The target is an FH2 domain-containing protein from Meloidogyne.

Target sequence: MSFEDEQLSNQLEGWNALPAETLSKIKVIKSDAALLPTQKQELINALIDGLPDKAIDMIPDPPEFNKIPKELKECFKQIFRRKEKFSFKCMKADEMIYTLPDDQKAIFTAFKNSIIVFMGYT

Starting minibinder sequence: GLGYTVEELRAMPLEEAKKILTDFFIKKMEAIVQRVNAALAAAGGDAYSPEVQAERLRDMRAHLRKRMDSMMANEALLENFIEEFAPEIENQ

Folding the sequences together gives this model.
């Protein structure tokens, strides 16, 4: 099994917890050549926002996330639980990261990147 | 909330709309710093001292003003910003 196959498998495993109807719609969006990458991202975000708040909890932890207090992790995750445009969620996440000590900045930047990958978009 | 519709913002001079939107988004981001401080206190550690929190807020405001200034540097960019964030502008 190649490294690329393992990465794709891990991404699909996270998505497998989504309702089948939602997964079907995401696949249609991802395959739509008429959509810009940012348009695909916002459409997928809107589908995820229509689900229970648990979707954010399926995202893999970044390195060293166990060093972060759970209350601070939840503060960051709540940004992505709001029913808002993904670009606005990312803007809020960036400003939160900006206010943190440097070691926590790196950890939350990695987590934001994991959220972006989970949205099926790299 | 903001007190203006998207249509009203589009009718304003550039610098007036930019100031209103910048101040609005700064207030939204200040709430994030307050939630971070509350989360640190809830974790059983020290929240930021008043002096550190004031410094973090000043730095965040300066950073965000610079970012917003770039995002709304001219009328075309202002229009793009309003279109991009219209739901957030109007939901408040």
């Amino acid at each position: 099994m190649s490294f690329e196959d393992e990465q794709l498998s891990n991404q699909l495993e996270g998505w497998n917890a989504l309702p089948a109807e939602t997964l079907s719609k995401i696949k249609v969006i991802k395959s739509d050549a008429a959509l810009l990458p940012t348009q695909k991202q916002e459409l997928i975000n809107a589908l995820i926002d229509g689900l229970p708040d648990k979707a954010i909890d399926m995202i893999p932890d970044p390195p060293e996330f166990n060093k972060i207090p759970k209350e601070l992790k939840e503060c960051f995750k709540q940004i992505f639980r709001r029913k808002e445009k993904f670009s606005f969620k990312c803007m809020k996440a960036d400003e939160m990261i900006y206010t943190l000590p440097d070691d926590q900045k790196a950890i939350f930047t990695a987590f934001k990147n994991s959220i972006i990958v989970f949205m099926g978009y790299t | 909330g903001l007190g203006y519709t998207v249509e009203e913002l589009r009718a304003m001079p550039l610098e007036e709309a930019k100031k209103i939107l910048t101040d609005f988004f700064i207030k939204k981001m200040e709430a994030i710093v307050q939630r971070v401080n509350a989360a640190l206190a809830a974790a059983g550690g020290d929240a930021y001292s008043p002096e550190v929190q004031a410094e973090r807020l000043r730095d965040m405001r300066a950073h965000l003003r610079k970012r917003m200034d770039s995002m709304m540097a001219n009328e075309a960019l202002l229009e793009n910003f309003i279109e991009e964030f219209a739901p957030e502008i109007e939901n408040q």

All structures and binding effects described here were inferred by computation rather than observed in experiments.

## Variant 1: M29K

The binder's Met29, in helix 2, lay against the target's Met91, Lys92 and Glu95. Replacing it with lysine was predicted to be very harmful. No reliable bound arrangement emerged, perhaps because a positive charge was poorly accommodated between the target's methionine and lysine. The starting design remained the parent sequence.

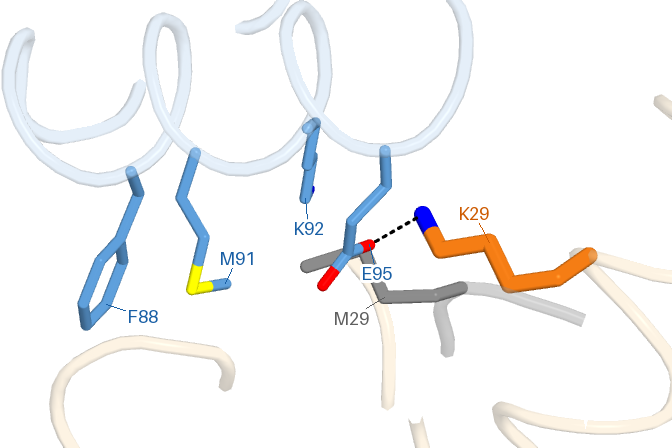
M29K near the target's Phe88, Met91, Lys92 and Glu95, with the old side chain gray, the new one orange and target residues blue. These views use one predicted model apiece and draw its polar contacts as dashes; the text goes by what most predictions agree on, which may be fewer bonds.

## Variant 2: M29W

The same methionine became tryptophan, an edit predicted to be harmful. The ring touched the target's Phe88, Met91 and Lys92 but not Glu95, while the binder's Phe25 and Glu88 lost packing against target Met91 and Lys85, respectively. A rigid, bulky ring probably fitted less well than flexible methionine, which was retained.

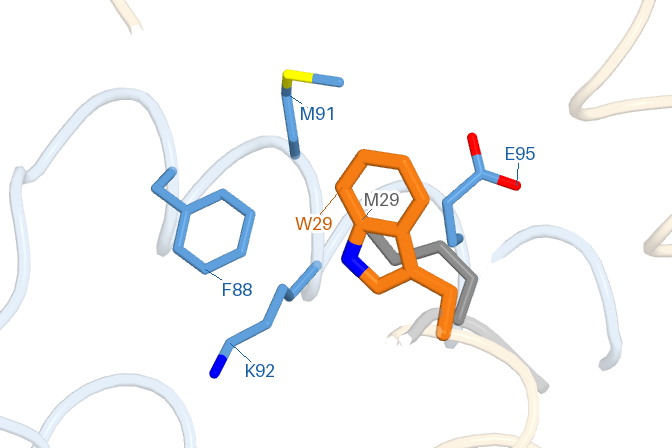
M29W beside the target's Phe88, Met91, Lys92 and Glu95.

## Variant 3: A76E

Ala76, in the binder's helix 4, had no lasting contact with the target. Glutamate here was predicted to be harmless. It also stayed clear of the interface, and the edit was not kept.

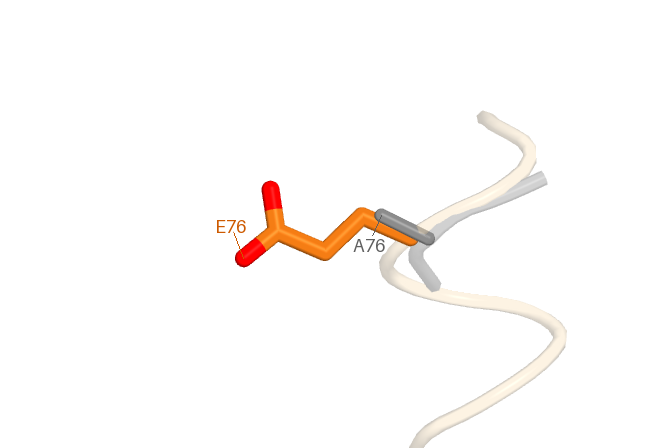
A76E, with no target residue near enough to show.

## Variant 4: R67K

In helix 3, the binder's Arg67 rested on the target's Met91 and formed salt bridges with Asp94 and Glu95. The prediction for lysine was essentially neutral. It preserved the salt bridges without touching Met91, suggesting that charge mattered more than arginine's shape. The parent sequence kept arginine.

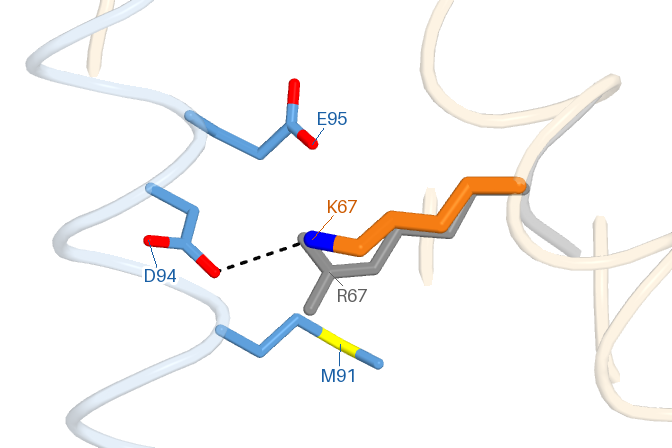
R67K with the target's Met91, Asp94 and Glu95.

## Variant 5: A39I

The binder's Ala39, in helix 2, touched the target's Glu71 and Leu72. Isoleucine was predicted to be helpful. It met the same residues, probably burying more nonpolar surface against them. The binder's Arg35 also reached target Cys75, although its Met29 and Ala43 lost contact with target Met91 and Pro69, respectively. This variant became the parent sequence.

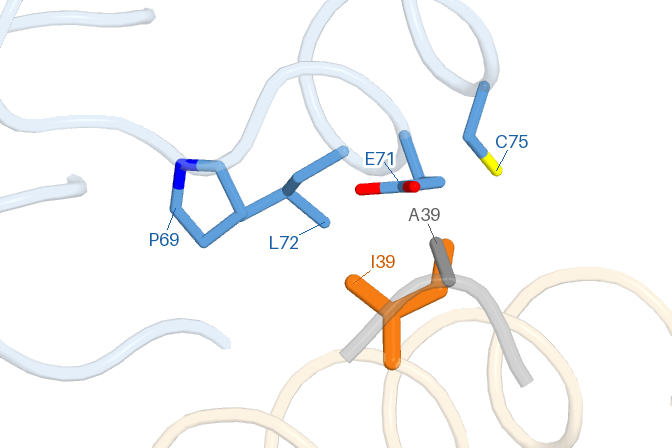
A39I among the target's Pro69, Glu71, Leu72 and Cys75.

## Variant 6: L40R, H63D and E88D

The binder's Leu40 grazed the target's Leu72, Leu100, Pro101 and Gln104. Its His63 hydrogen-bonded to target Glu95 and lay on Tyr98, while its Glu88 packed against target Lys85 and Phe88 and hydrogen-bonded to the Lys85 backbone.

Together, the edits were predicted to be strongly harmful and were discarded. Arg40 reached the target's Pro101 and Thr99 backbone, and Asp88 kept the backbone bond while packing against target Glu84. Asp63, however, put a negative charge beside target Glu95, and the binder's Arg56 and Met60 lost hold of Thr99. Repulsion was a plausible cause, though no edit was tested alone.

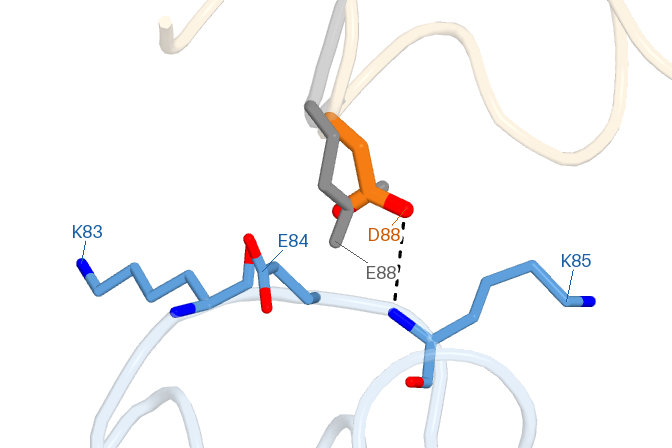
E88D near the target's Lys83, Glu84 and Lys85, with the old binder overlaid on the new pose.

## Variant 7: E88Q

The binder's Glu88, which met the target's Lys85 and Phe88, next became glutamine. This was predicted to be harmless. Gln88 stayed against Phe88 but lost Lys85, and the binder's Met71 gained contact with target Met91. The charge appeared dispensable here, but the parent sequence was unchanged.

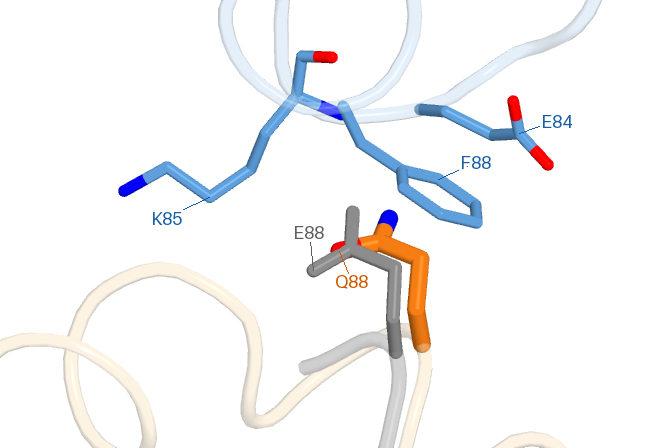
E88Q beside the target's Glu84, Lys85 and Phe88.

## Variant 8: F25L, Y48F and F85L

The binder's Phe25 and Phe85 both lay against the target's Phe88 and Met91, with Phe85 also reaching Ser87. Its loop residue Tyr48 only brushed target Pro101.

The combination made little predicted difference and was not adopted. Both leucines retained only Phe88, while Phe48 settled against Pro101 and the binder's Met71 reached Met91. The binder's Ile32, Arg56 and Glu84 lost some contacts. Smaller nonpolar side chains seemed tolerable, although gains may have masked losses.

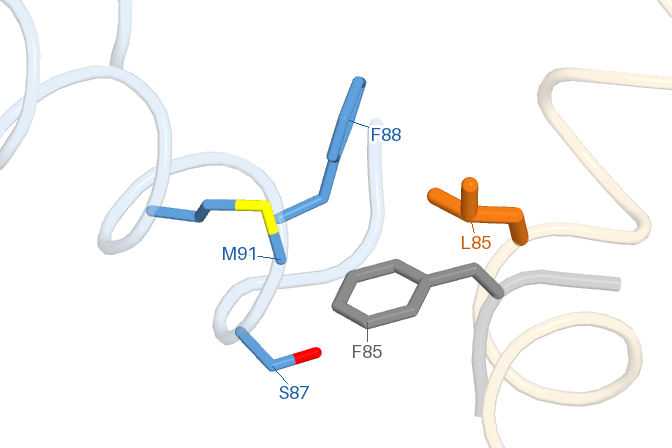
F85L with the target's Ser87, Phe88 and Met91.

## Variant 9: E30D

Glu30, in the binder's helix 2, made no persistent target contact. Shortening it to aspartate was predicted to be harmless, consistent with the new side chain also staying off the interface. Glutamate was retained.

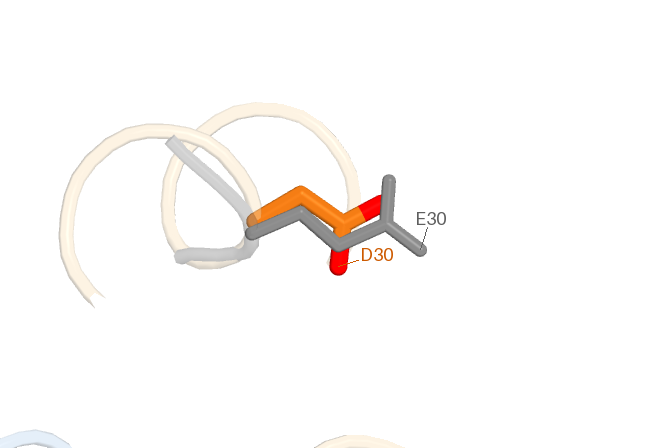
E30D, with no target residue within drawing range.

## Variant 10: R56H

From helix 3, the binder's Arg56 hydrogen-bonded to the backbone of the target's Thr99. Histidine left the prediction about level and was not kept. The shorter side chain only skimmed Thr99, suggesting that this bond contributed little.

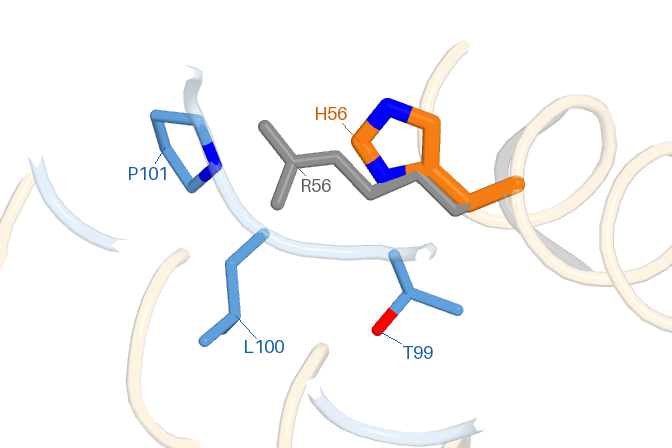
R56H near the target's Thr99, Leu100 and Pro101.

## Variant 11: I32T, R56E and R67A

The binder's Ile32, in helix 2, packed against the target's Lys92 and Met96. Its Arg56 bonded to the target's Thr99 backbone, and its Arg67 engaged Met91, Asp94 and Glu95.

This set was predicted to be severely harmful and was dropped. It yielded no dependable model of the complex. Losing nonpolar packing and salt bridges together could explain that, but the individual effects were not separable.

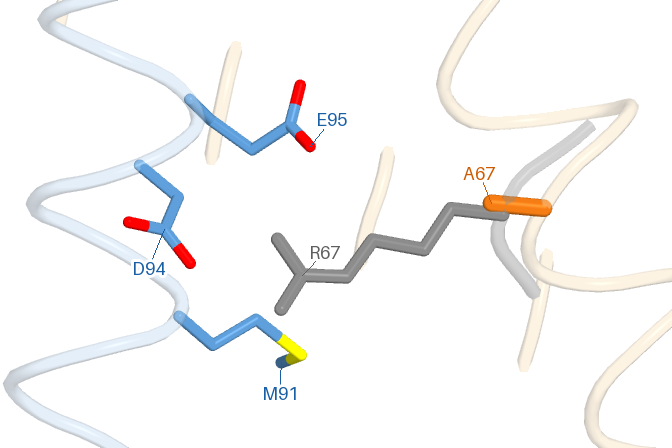
R67A near the target's Met91, Asp94 and Glu95, with the variant overlaid on the earlier design's pose.

## Variant 12: K28E, E83A and E84D

The binder's Lys28 lightly touched the target's Phe88, and its Glu83 had no regular partner. Its Glu84 formed a salt bridge and backbone hydrogen bond with target Lys85 and a hydrogen bond with Ser87, but sat near the like-charged target Glu42.

These edits were predicted to be helpful, and all entered the parent sequence. Glu28 formed salt bridges with the target's Arg82 and Lys92. Asp84 kept the Lys85 salt bridge and packed against Lys85 and Phe88, giving up the hydrogen bonds but escaping Glu42. Ala83 remained out of contact. Packing also shifted: the binder's Phe25 gained target Lys92 as Ile32 lost it, and Phe85 retained only Phe88. Better charge matching was the likely benefit, though it could not be assigned to one edit.

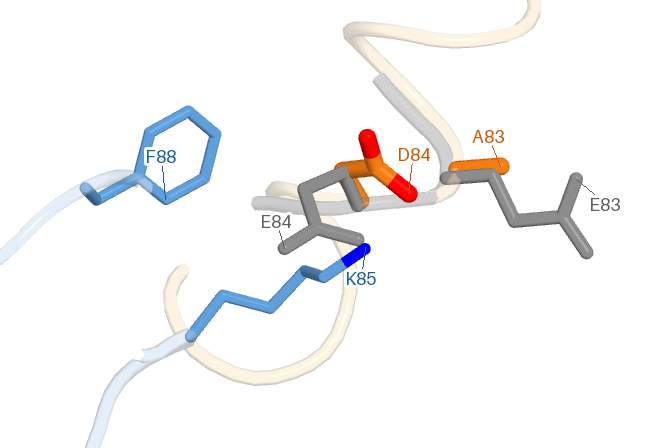
E84D and E83A near the target's Lys85 and Phe88, with the old binder overlaid on the new pose.

## Variant 13: I32S

In the new parent sequence, the binder's Ile32 rested on the target's Met96. Serine was predicted to be very harmful. It made no stable contact, and the binder's Glu28 lost its salt bridge to target Arg82. A small polar group probably left the methionine uncovered and loosened the neighboring interface. Isoleucine stayed.

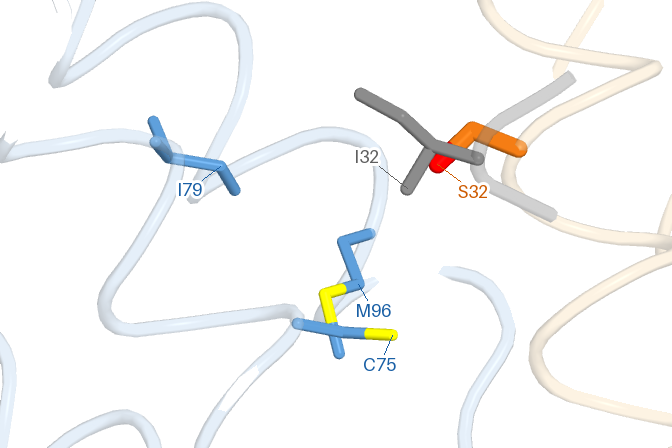
I32S with the target's Cys75, Ile79 and Met96.

## Variant 14: F25L, I32V and R67L

The binder's Phe25 covered the target's Phe88, Met91 and Lys92, its Ile32 touched Met96, and its Arg67 lay on Met91 while pairing with Asp94 and Glu95.

The prediction classed this combination as harmful, so it was left behind. Val32 still reached Met96, but Leu25 merely grazed Lys92, and Leu67 kept Met91 without the salt bridges. Their loss was a plausible cause, since F25L had been tolerated in an earlier combination, but thinner packing may also have contributed.

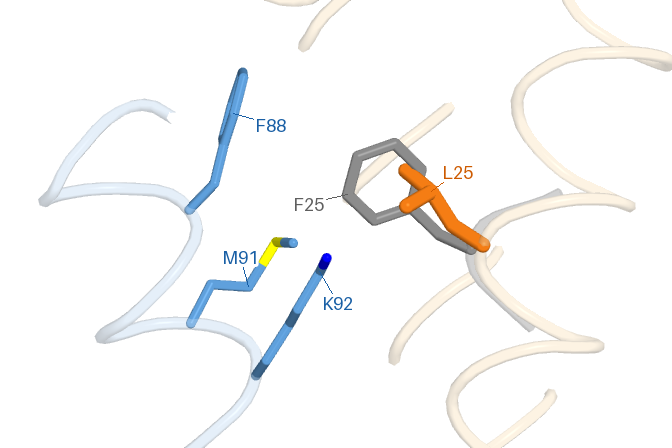
F25L beside the target's Phe88, Met91 and Lys92.

## Variant 15: F85M

The binder's Phe85, in helix 4, packed against the target's Phe88. Methionine was predicted to be harmless. It maintained that contact, suggesting that an aromatic ring was unnecessary, but it was not carried forward.

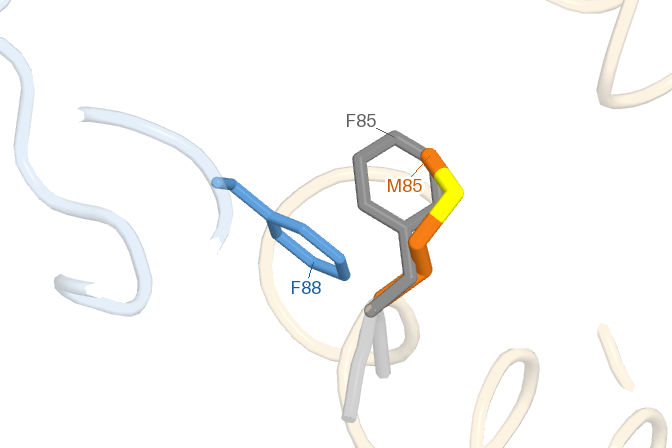
F85M next to the target's Phe88.

## Variant 16: M60Y

Met60, in the binder's helix 3, lay against the target's Thr99. Exchanging it for tyrosine was predicted to be harmful. Tyr60 touched the target's Glu95, Tyr98 and Thr99 and hydrogen-bonded to the Glu95 backbone. However, the binder's His63 lost packing against Glu95, and its Arg67 lost Met91 and the Asp94 salt bridge. The ring probably gained its contacts at its neighbors' expense, and methionine was retained.

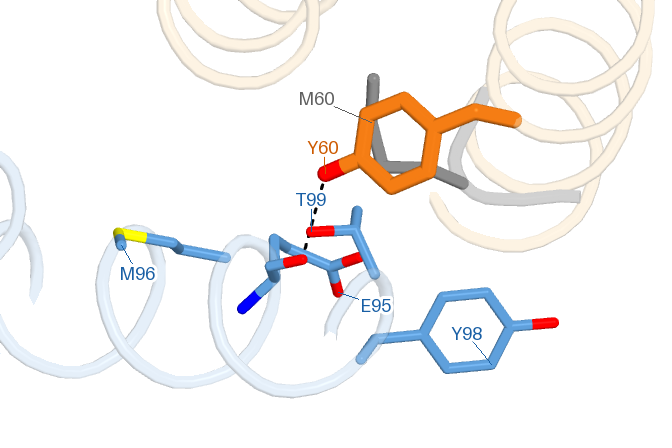
M60Y among the target's Glu95, Met96, Tyr98 and Thr99.

## The resulting design

The best design overall was variant 12, carrying K28E, A39I, E83A and E84D. It was predicted to bind better than the start, with a confidently modelled interface.

Final sequence: GLGYTVEELRAMPLEEAKKILTDFFIKEMEAIVQRVNAILAAAGGDAYSPEVQAERLRDMRAHLRKRMDSMMANEALLENFIADFAPEIENQ

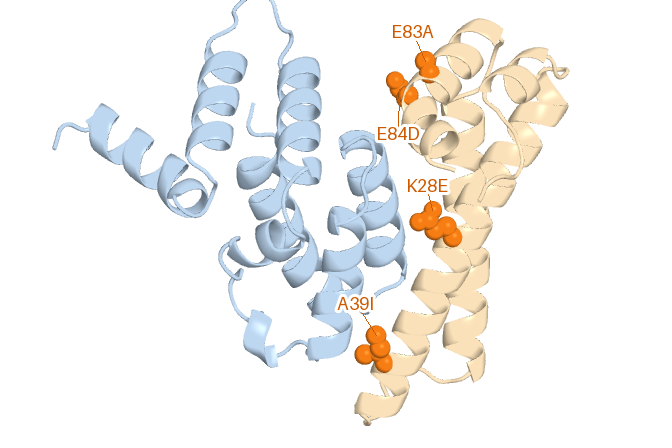
The final complex, with the target pale blue, the binder pale orange and side chains changed from the start shown as orange spheres.

## What the predictions favor

The predictions favored nonpolar side chains along binder helix 2: methionine at 29 against the target's Lys92, Glu95 and Met96, isoleucine at 32 against Met96, and isoleucine over alanine at 39 against Glu71 and Leu72. The target's Phe88 accepted phenylalanine or methionine from binder position 85, while the evidence for shrinking binder Phe25 was mixed.

Around this packing, the models favored complementary charges. Arginine or lysine at binder position 67 suited the target's Asp94 and Glu95, with binder His63 also bonding to Glu95. Binder Glu28 and Asp84, supported only as part of a combination, matched the target's Arg82, Lys92 and Lys85. Binder positions 30, 56, 76 and 88 tolerated the single edits tried.

The clearest things to avoid were lysine or tryptophan at binder position 29, serine at 32 and tyrosine at 60. Combined edits also cautioned against an acid at 63 or losing the positive charge at 67.